Side-chain replacements in an antibody against a putative Oceanospirillaceae acetyltransferase

An aspartate sits on a short helical stretch of our target, a putative acetyltransferase from Oceanospirillaceae, and both chains of our starting antibody Fv reach for it. The structures and binding outcomes we look at are all computer predictions, and none is a measurement.

Here is the target: MDINLRQVRNTEFDAVYGILHENATWLLSRDILQWPLDWLESISPVIKTSIDAGLFYAVEIDNEVAAVCEIKTAPEILWGNNQTEALYIHKLAIRRKYSDYGLGRNILDLIKSKAKQKNINFLRLDCVAHNDKLREYYESCGFNLEGIVDAGEVNLALYELYIQR

And here is the starting Fv: VH: EVQLVQSGAEVKKPGESLKISCKGSGYTFTRYAIGWVRQMPGKGLEWMGFIILEEDAINYAPSFQGQVTISADKSISTAYLQWSSLKASDTAMYYCARGSSSRYRRAFNSWGQGTLVTVSS VL: DIQMTQSPSSLSASVGDRVTITCRASQSIYKLLAWYQQKPGKAPKLLIYAASKLQSGVPSRFSGSGSGTDFTLTISSLQPEDFATYYCQQVLTLPKTFGQGTKVEIK

Structure prediction before any mutation:
């Protein structure tokens, strides 16, 4: 099984959006408020801009796109004035047909390798605090809970992983 | 406490421009979306569009696309609704409204007092 | 666009009556429906979100139910302050359409 991480091409917006929409629809069926459909629809121009800026990545298995994510290096307002240099992982979506392959760890390993190439020692991400399964998964991958942020009627759990050499 | 305070009533002639405002206070302005809702005299509520300040994303209902401009000035916690050339059919009450949370709640739980816009020849 | 159809358009009721207003979506919106109350000359006020969850500060005589395409707002015992127009809104997708409204009047 050949797994690789590559930048999304600016011609691939429909493919990226389709994968995100598939995951958002699945989350909706589970009553998980991670990606409301109206929000995802409303930010589609921002997603296109992010693709054009080279911030979206595709995870391929045997030349088939299995997952997408957005990776940023700029500090996030959600994390306050923390100046820790980190890769920020957003919109990580694994296609439903690959959901039982245990790909999450492999994807995180690929992103760790990218961080090492950039001399970055931390990965950061967030999720809705009521998604207990996802939180348990990130913790099992070595992420530590760094805080809970009030986002109105939902809270966001902030996670950080130290990349050991 | 969350407050949305809108600019005062306007009486205008067709063809004139107008920019009305909605100032938010009592919360972190940039973490929420601001929507605009039209209510024509004696009629129901119409969703016009919104701005997601966290994402700098602006979206319009199809019937309002190209008819109005939604914008914001984050430094003064203010959202705007703007016409370049008013029509008599723009006579209505205009409300701004905020969602109950950042991007994850979508119902409008806080509303401005409304701005009455009257456009007459 | 998802159309939202309210029924009835208006109704007359007495204080103490049980009042039921329905809202139908042109396609499934899951539970992504809000109910608002609007009194003359005032801004709308959120009553119910997520089809059945009562907004803070709203009296318990208000309740919402339904999922999919069919939704109901119920006022268990109408009070003088409840004479108003009620709107549903779908919040699944853009544009976030409102129903046409239901006016509740004194009998």
């Amino acid at each position: 099984m050949d797994i690789n991480l590559r930048q999304v091409r600016n011609t691939e917006f429909d493919a990226v959006y389709g994968i995100l929409h598939e995951n958002a629809t699945w989350l909706l069926s589970r009553d998980i408020l991670q990606w409301p459909l109206d929000w995802l629809e409303s930010i589609s121009p921002v997603i296109k801009t992010s693709i054009d800026a080279g911030l979206f990545y595709a995870v391929e298995i045997d030349n088939e796109v299995a997952a997408v994510c957005e990776i940023k290096t700029a500090p996030e307002i959600l994390w306050g004035n923390n100046q820790t240099e980190a890769l920020y992982i957003h919109k990580l979506a694994i296609r439903r047909k690959y959901s039982d392959y245990g790909l999450g760890r492999n994807i995180l390993d690929l992103i760790k390798s990218k961080a090492k190439q950039k001399n970055i020692n931390f990965l950061r991400l967030d999720c809705v605090a009521h998604n207990d399964k996802l939180r348990e998964y990130y913790e099992s991958c070595g992420f530590n809970l760094e805080g809970i942020v009030d986002a109105g009627e939902v809270n966001l759990a902030l996670y950080e992983l130290y990349i050991q050499r | 406490e969350v407050q949305l305070v809108q600019s005062g009533a306007e009486v205008k002639k067709p063809g004139e421009s107008l920019k009305i405002s909605c100032k938010g206070s009592g919360y972190t302005f940039t973490r929420y979306a601001i929507g605009w809702v039209r209510q024509m005299p004696g009629k129901g509520l119409e969703w016009m569009g919104f701005i997601i300040l966290e994402e700098d994303a602006i979206n319009y209902a199809p019937s309002f696309q190209g008819q109005v401009t939604i914008s914001a000035d984050k430094s003064i916690s203010t959202a705007y609704l703007q016409w370049s050339s008013l029509k008599a059919s723009d006579t209505a009450m205009y409300y701004c409204a905020r969602g109950s949370s950042s991007r994850y709640r979508r119902a409008f739980n806080s509303w401005g007092q409304g701005t009455l816009v009257t456009v007459s020849s | 666009d998802i159309q939202m159809t309210q029924s009835p358009s208006s109704l007359s009721a007495s204080v103490g009556d049980r009042v039921t207003i329905t809202c139908r979506a042109s396609q499934s919106i899951y539970k992504l429906l809000a109910w608002y109350q609007q009194k003359p000359g005032k801004a709308p006020k959120l009553l119910i979100y997520a089809a059945s969850k009562l907004q803070s500060g709203v009296p318990s005589r208000f309740s919402g139910s339904g999922s999919g395409t069919d939704f109901t707002l119920t006022i268990s015992s109408l009070q003088p302050e409840d004479f108003a127009t009620y709107y549903c809104q779908q919040v699944l997708t853009l544009p976030k359409t409102f129903g046409q409204g239901t006016k509740v009047e004194i009998k």

Heavy and light chain residues carry the prefixes H: and L:, target residues carry none, and numbering runs sequentially along each chain. Our aspartate is D38, which forms salt bridges with H:R106 and L:K96. Each round is compared with the parent sequence, the best design so far.

We begin with H:R106L/L:Y30L. The arginine, in CDR-H3, lies against P36 as well as D38, and the CDR-L1 tyrosine rests on L28. Predicted affinity falls, so the parent stands. L:L30 still meets L28, while H:L106 touches E153 instead of its old partners. Losing the D38 salt bridge is the likely cost, though the two replacements cannot be separated.

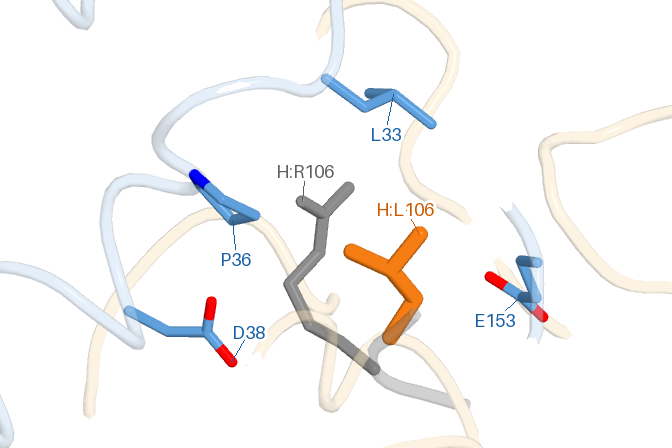
H:R106L near P36, D38 and E153, with the old side chain gray, the new one orange and target residues blue. Dashes in these pictures mark polar contacts in a single prediction; only those that persist from model to model count as bonds in the text.

Next comes H:R31E in CDR-H1, where the arginine only grazes I77, L78 and V149. Computed binding goes up, and we keep the replacement. The glutamate settles against I77, and L:L94 gains contact with D38. No salt bridge appears, so the shorter side chain may simply fit better.

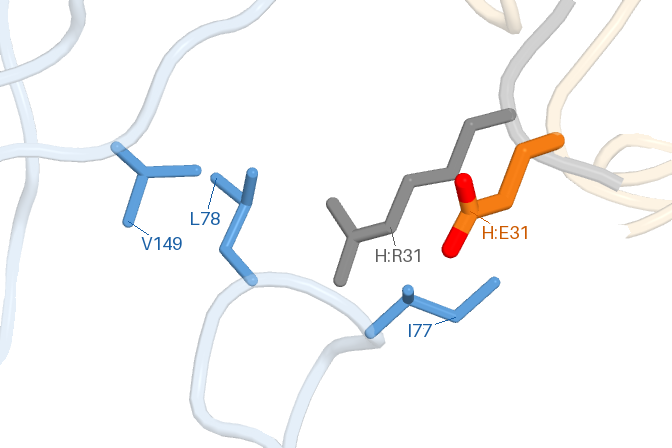
H:R31E beside I77, L78 and V149.

L:Y49N changes a framework tyrosine that leans on E153. This is predicted to weaken binding, and the tyrosine stays. Asparagine hydrogen-bonds to E153, while H:Y104 loses contact with Q34. An exposed hydrogen bond, competing with water, may not repay the loss of a broad ring.

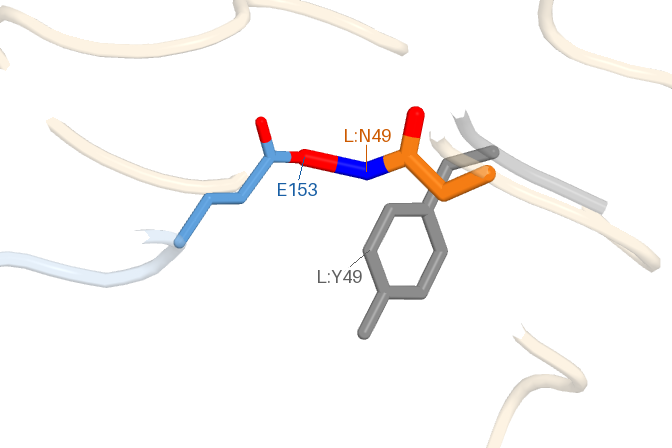
L:Y49N beside E153.

Now take H:R105H/L:T93H. The CDR-H3 arginine brushes A151 and G152, and the CDR-L3 threonine touches E41. Predicted affinity rises, and both histidines join the parent sequence. H:H105 only skims D38, W39 and S42, whereas L:H93 lies against L37 and E41 and hydrogen-bonds to the latter. H:Y104 also trades its packing against Q34 for a hydrogen bond to the L33 backbone. The added contacts plausibly help, but neither replacement can claim the credit alone.

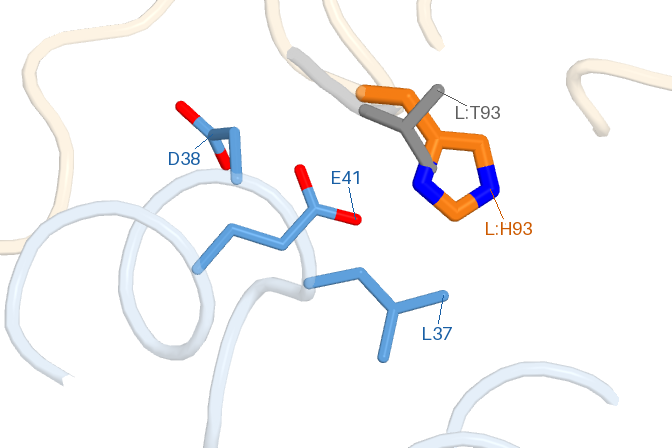
L:T93H with L37, D38 and E41.

In CDR-L3 we try L:L92R/L:L94Y. L:L92 touches L37 and pairs its backbone with that of D38, while L:L94 contacts D38, E41 and S42, its backbone hydrogen-bonding to E41. Computed binding goes down sharply, and both leucines remain. The antibody can no longer be placed reliably, so we have no new contacts to read. Perhaps one or both larger side chains disturb the loop's close fit.

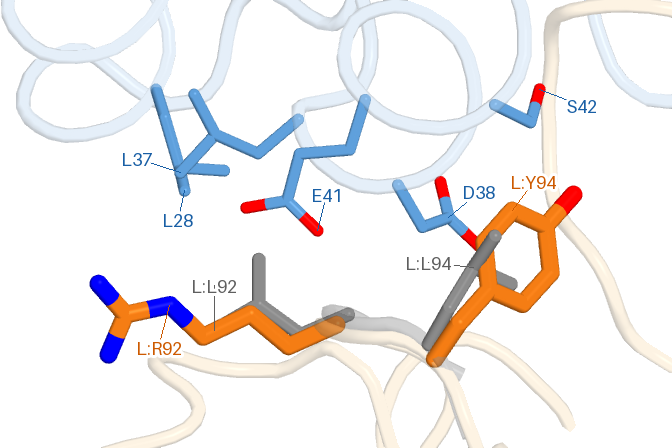
L:L92R/L:L94Y with L28, L37, D38, E41 and S42.

H:S100F puts a ring in CDR-H3, where serine makes glancing contact with A151, G152 and E153. Predicted binding is about the same, so we keep serine. Phenylalanine does lie against G152 and E153, but a glycine and a charged side chain probably offer it little hydrophobic surface.

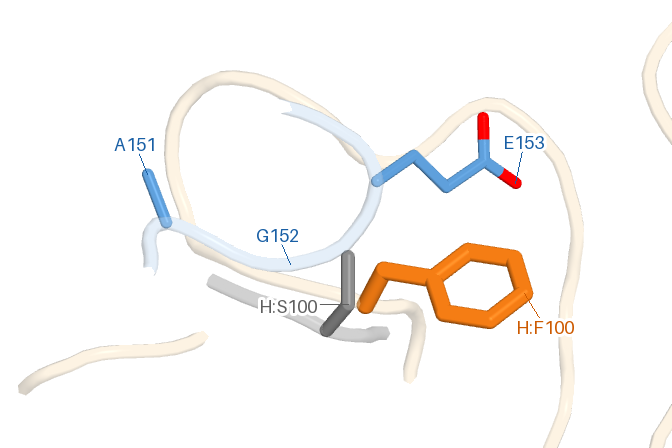
H:S100F near A151, G152 and E153.

Next door, H:S101V replaces a serine that hydrogen-bonds to the backbone of A151. Predicted binding is weaker, and the replacement is dropped. Valine finds no lasting partner, H:R103 leaves P36, and H:Y104 leaves L33. The small polar serine seems to help hold the loop in position.

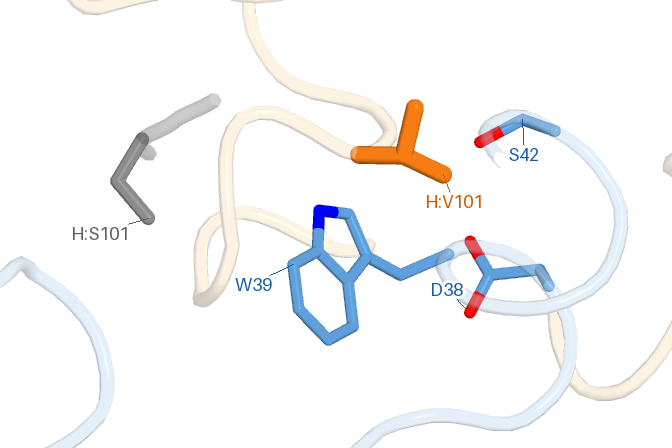
H:S101V with D38, W39 and S42, the old binder overlaid on the new pose.

H:N59W/L:L92F brings in two aromatics. The CDR-H2 asparagine touches S42 and hydrogen-bonds to its backbone, and the leucine sits on L37. Predicted affinity falls steeply, and neither is kept. Tryptophan still touches S42 but lacks the hydrogen bond. Phenylalanine retains the leucine's contacts and adds L28, while H:Y104, H:R106 and L:L32 each lose an interaction with L33. The missing bond, the extra bulk or both could be responsible.

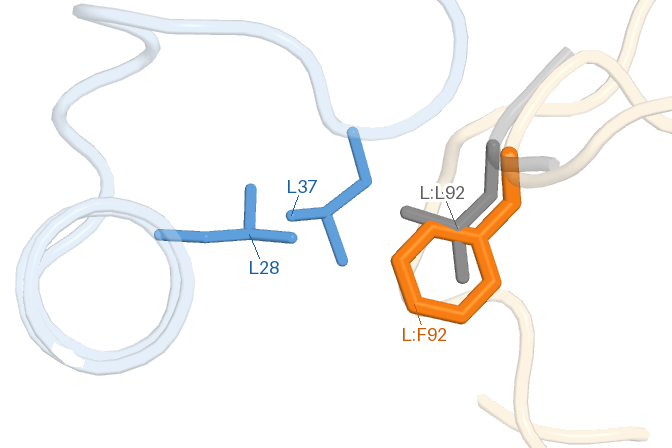
L:L92F beside L28 and L37.

H:I52L reshapes a CDR-H2 side chain at the fringe of W39, S42 and I43. Computed binding holds about level, and the parent is unchanged. Leucine is just as peripheral, which may explain this, although H:E55 gains a hydrogen bond to W39.

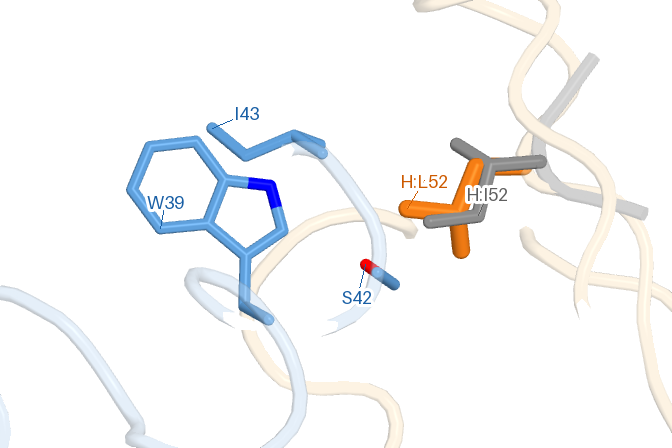
H:I52L near W39, S42 and I43.

Back in CDR-H3, H:S102Y enlarges a serine that scarcely reaches W39. Predicted affinity hardly moves, so serine stays. The tyrosine reaches L78 and A151, and the contacts do not tell us why that brings no gain.

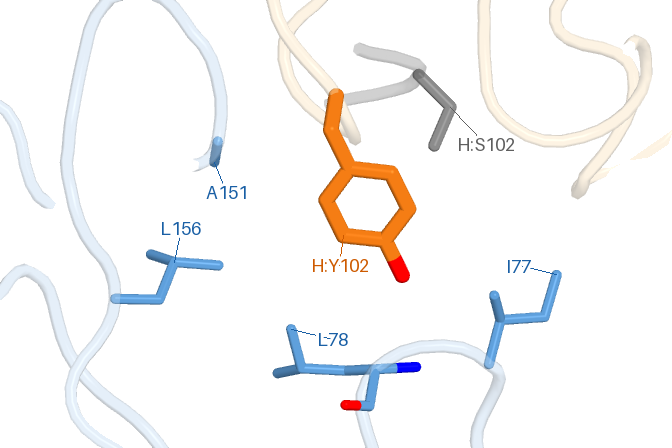
H:S102Y with I77, L78, A151 and L156, the old binder overlaid on the new pose.

With L:L94P we return to the leucine that spans D38, E41 and S42 and bonds to E41 through its backbone. Predicted binding is far weaker, and we retain leucine. Proline touches only D38. The hydrogen bonds from H:N59 to S42 and H:Y104 to L33 disappear, although H:A57 meets I43 and H:R103 forms a salt bridge with E76. Proline has no amide hydrogen to offer E41, and its ring restricts the backbone, which probably shifts the wider interface.

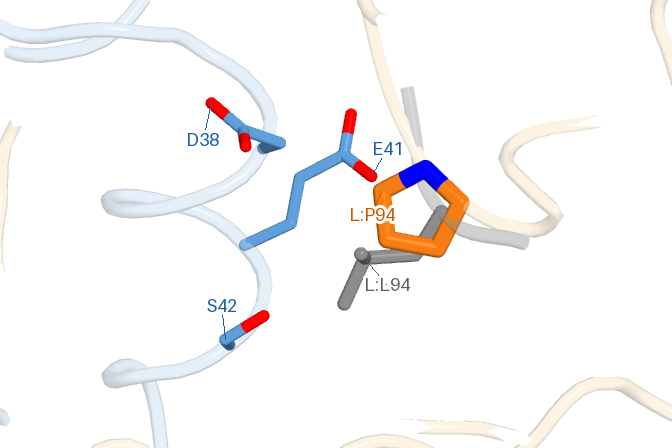
L:L94P with D38, E41 and S42.

H:Y104S changes a CDR-H3 tyrosine that contacts L33, P36, A151, V154 and L156 and hydrogen-bonds to the backbones of L33 and Q34. Computed binding goes down, so the parent stands. Serine merely brushes E153, and H:R103 and H:R106 lose some packing too. The ring apparently fills a largely hydrophobic space that serine cannot span.

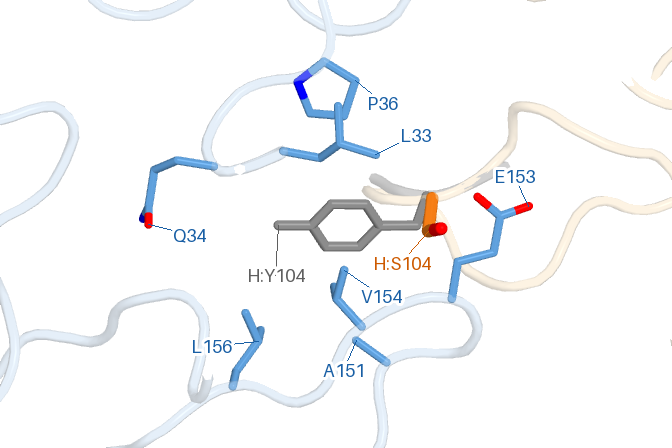
H:Y104S among L33, Q34, P36, E153, V154 and L156.

In CDR-L1, L:L32S replaces a leucine that rests on the target's L33. This is predicted to strengthen binding, and we carry it forward. Serine makes no consistent contact itself. Instead, H:R103 shifts its packing from P36 and W39 to L156, and H:Y104 gains W39 while giving up its hydrogen bond to L33. The smaller residue may give CDR-H3 room to settle differently.

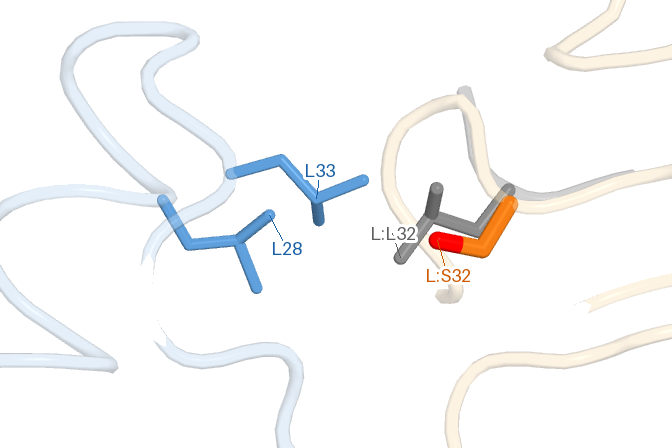
L:L32S near L28 and L33.

L:Y30P, in the same loop, replaces the tyrosine lying on L28. Predicted affinity is essentially unchanged, and tyrosine stays. Proline also touches L28, suggesting that this contact does not need an aromatic ring.

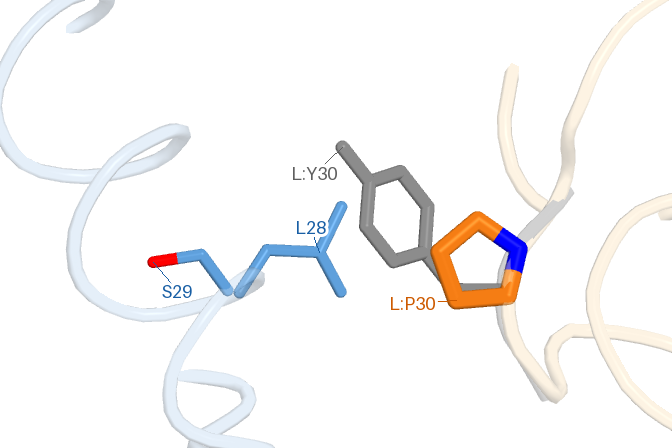
L:Y30P beside L28 and S29.

Our best design therefore carries H:R31E/H:R105H/L:L32S/L:T93H. Its predicted binding is far stronger than at the start, and its interface is modelled with confidence.

Here is its sequence: VH: EVQLVQSGAEVKKPGESLKISCKGSGYTFTEYAIGWVRQMPGKGLEWMGFIILEEDAINYAPSFQGQVTISADKSISTAYLQWSSLKASDTAMYYCARGSSSRYHRAFNSWGQGTLVTVSS VL: DIQMTQSPSSLSASVGDRVTITCRASQSIYKSLAWYQQKPGKAPKLLIYAASKLQSGVPSRFSGSGSGTDFTLTISSLQPEDFATYYCQQVLHLPKTFGQGTKVEIK

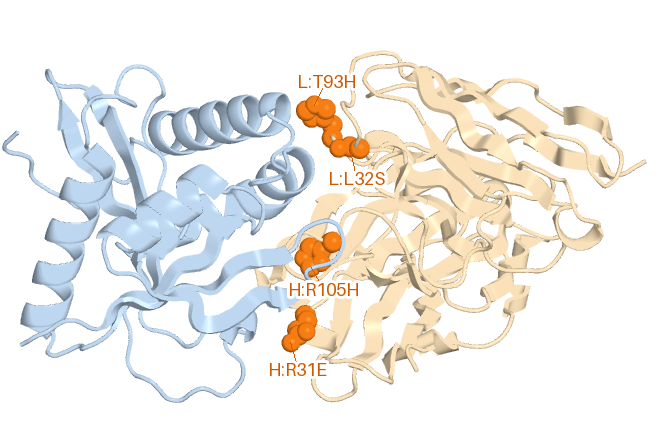
The whole final complex, with the target pale blue, the binder pale orange and side chains that differ from the start as orange spheres.

So what does this target want? The predictions favor positive charges facing its acidic residues: H:R106 and L:K96 at D38, H:R106 also at E153, and H:R103 at D126, though none of these is tested alone. They favor a CDR-L3 that follows the helix from L37 to S42, with backbone hydrogen bonds from L:L92 and L:L94, and histidine between them reaching E41. They also favor tyrosines at H:104 and L:49, and small hydrogen-bonding residues against the target backbone at H:S101 and probably H:N59. At the edges, glutamate suits H:31 and serine suits L:32.

The predictions argue against proline at L:94, against trimming either of those tyrosines to a small polar residue and, on the evidence of paired replacements, against extra bulk around L:92, L:94 and H:59. Extra contact alone is not enough, since new rings at H:100 and H:102 reach the target and leave predicted affinity about where it is.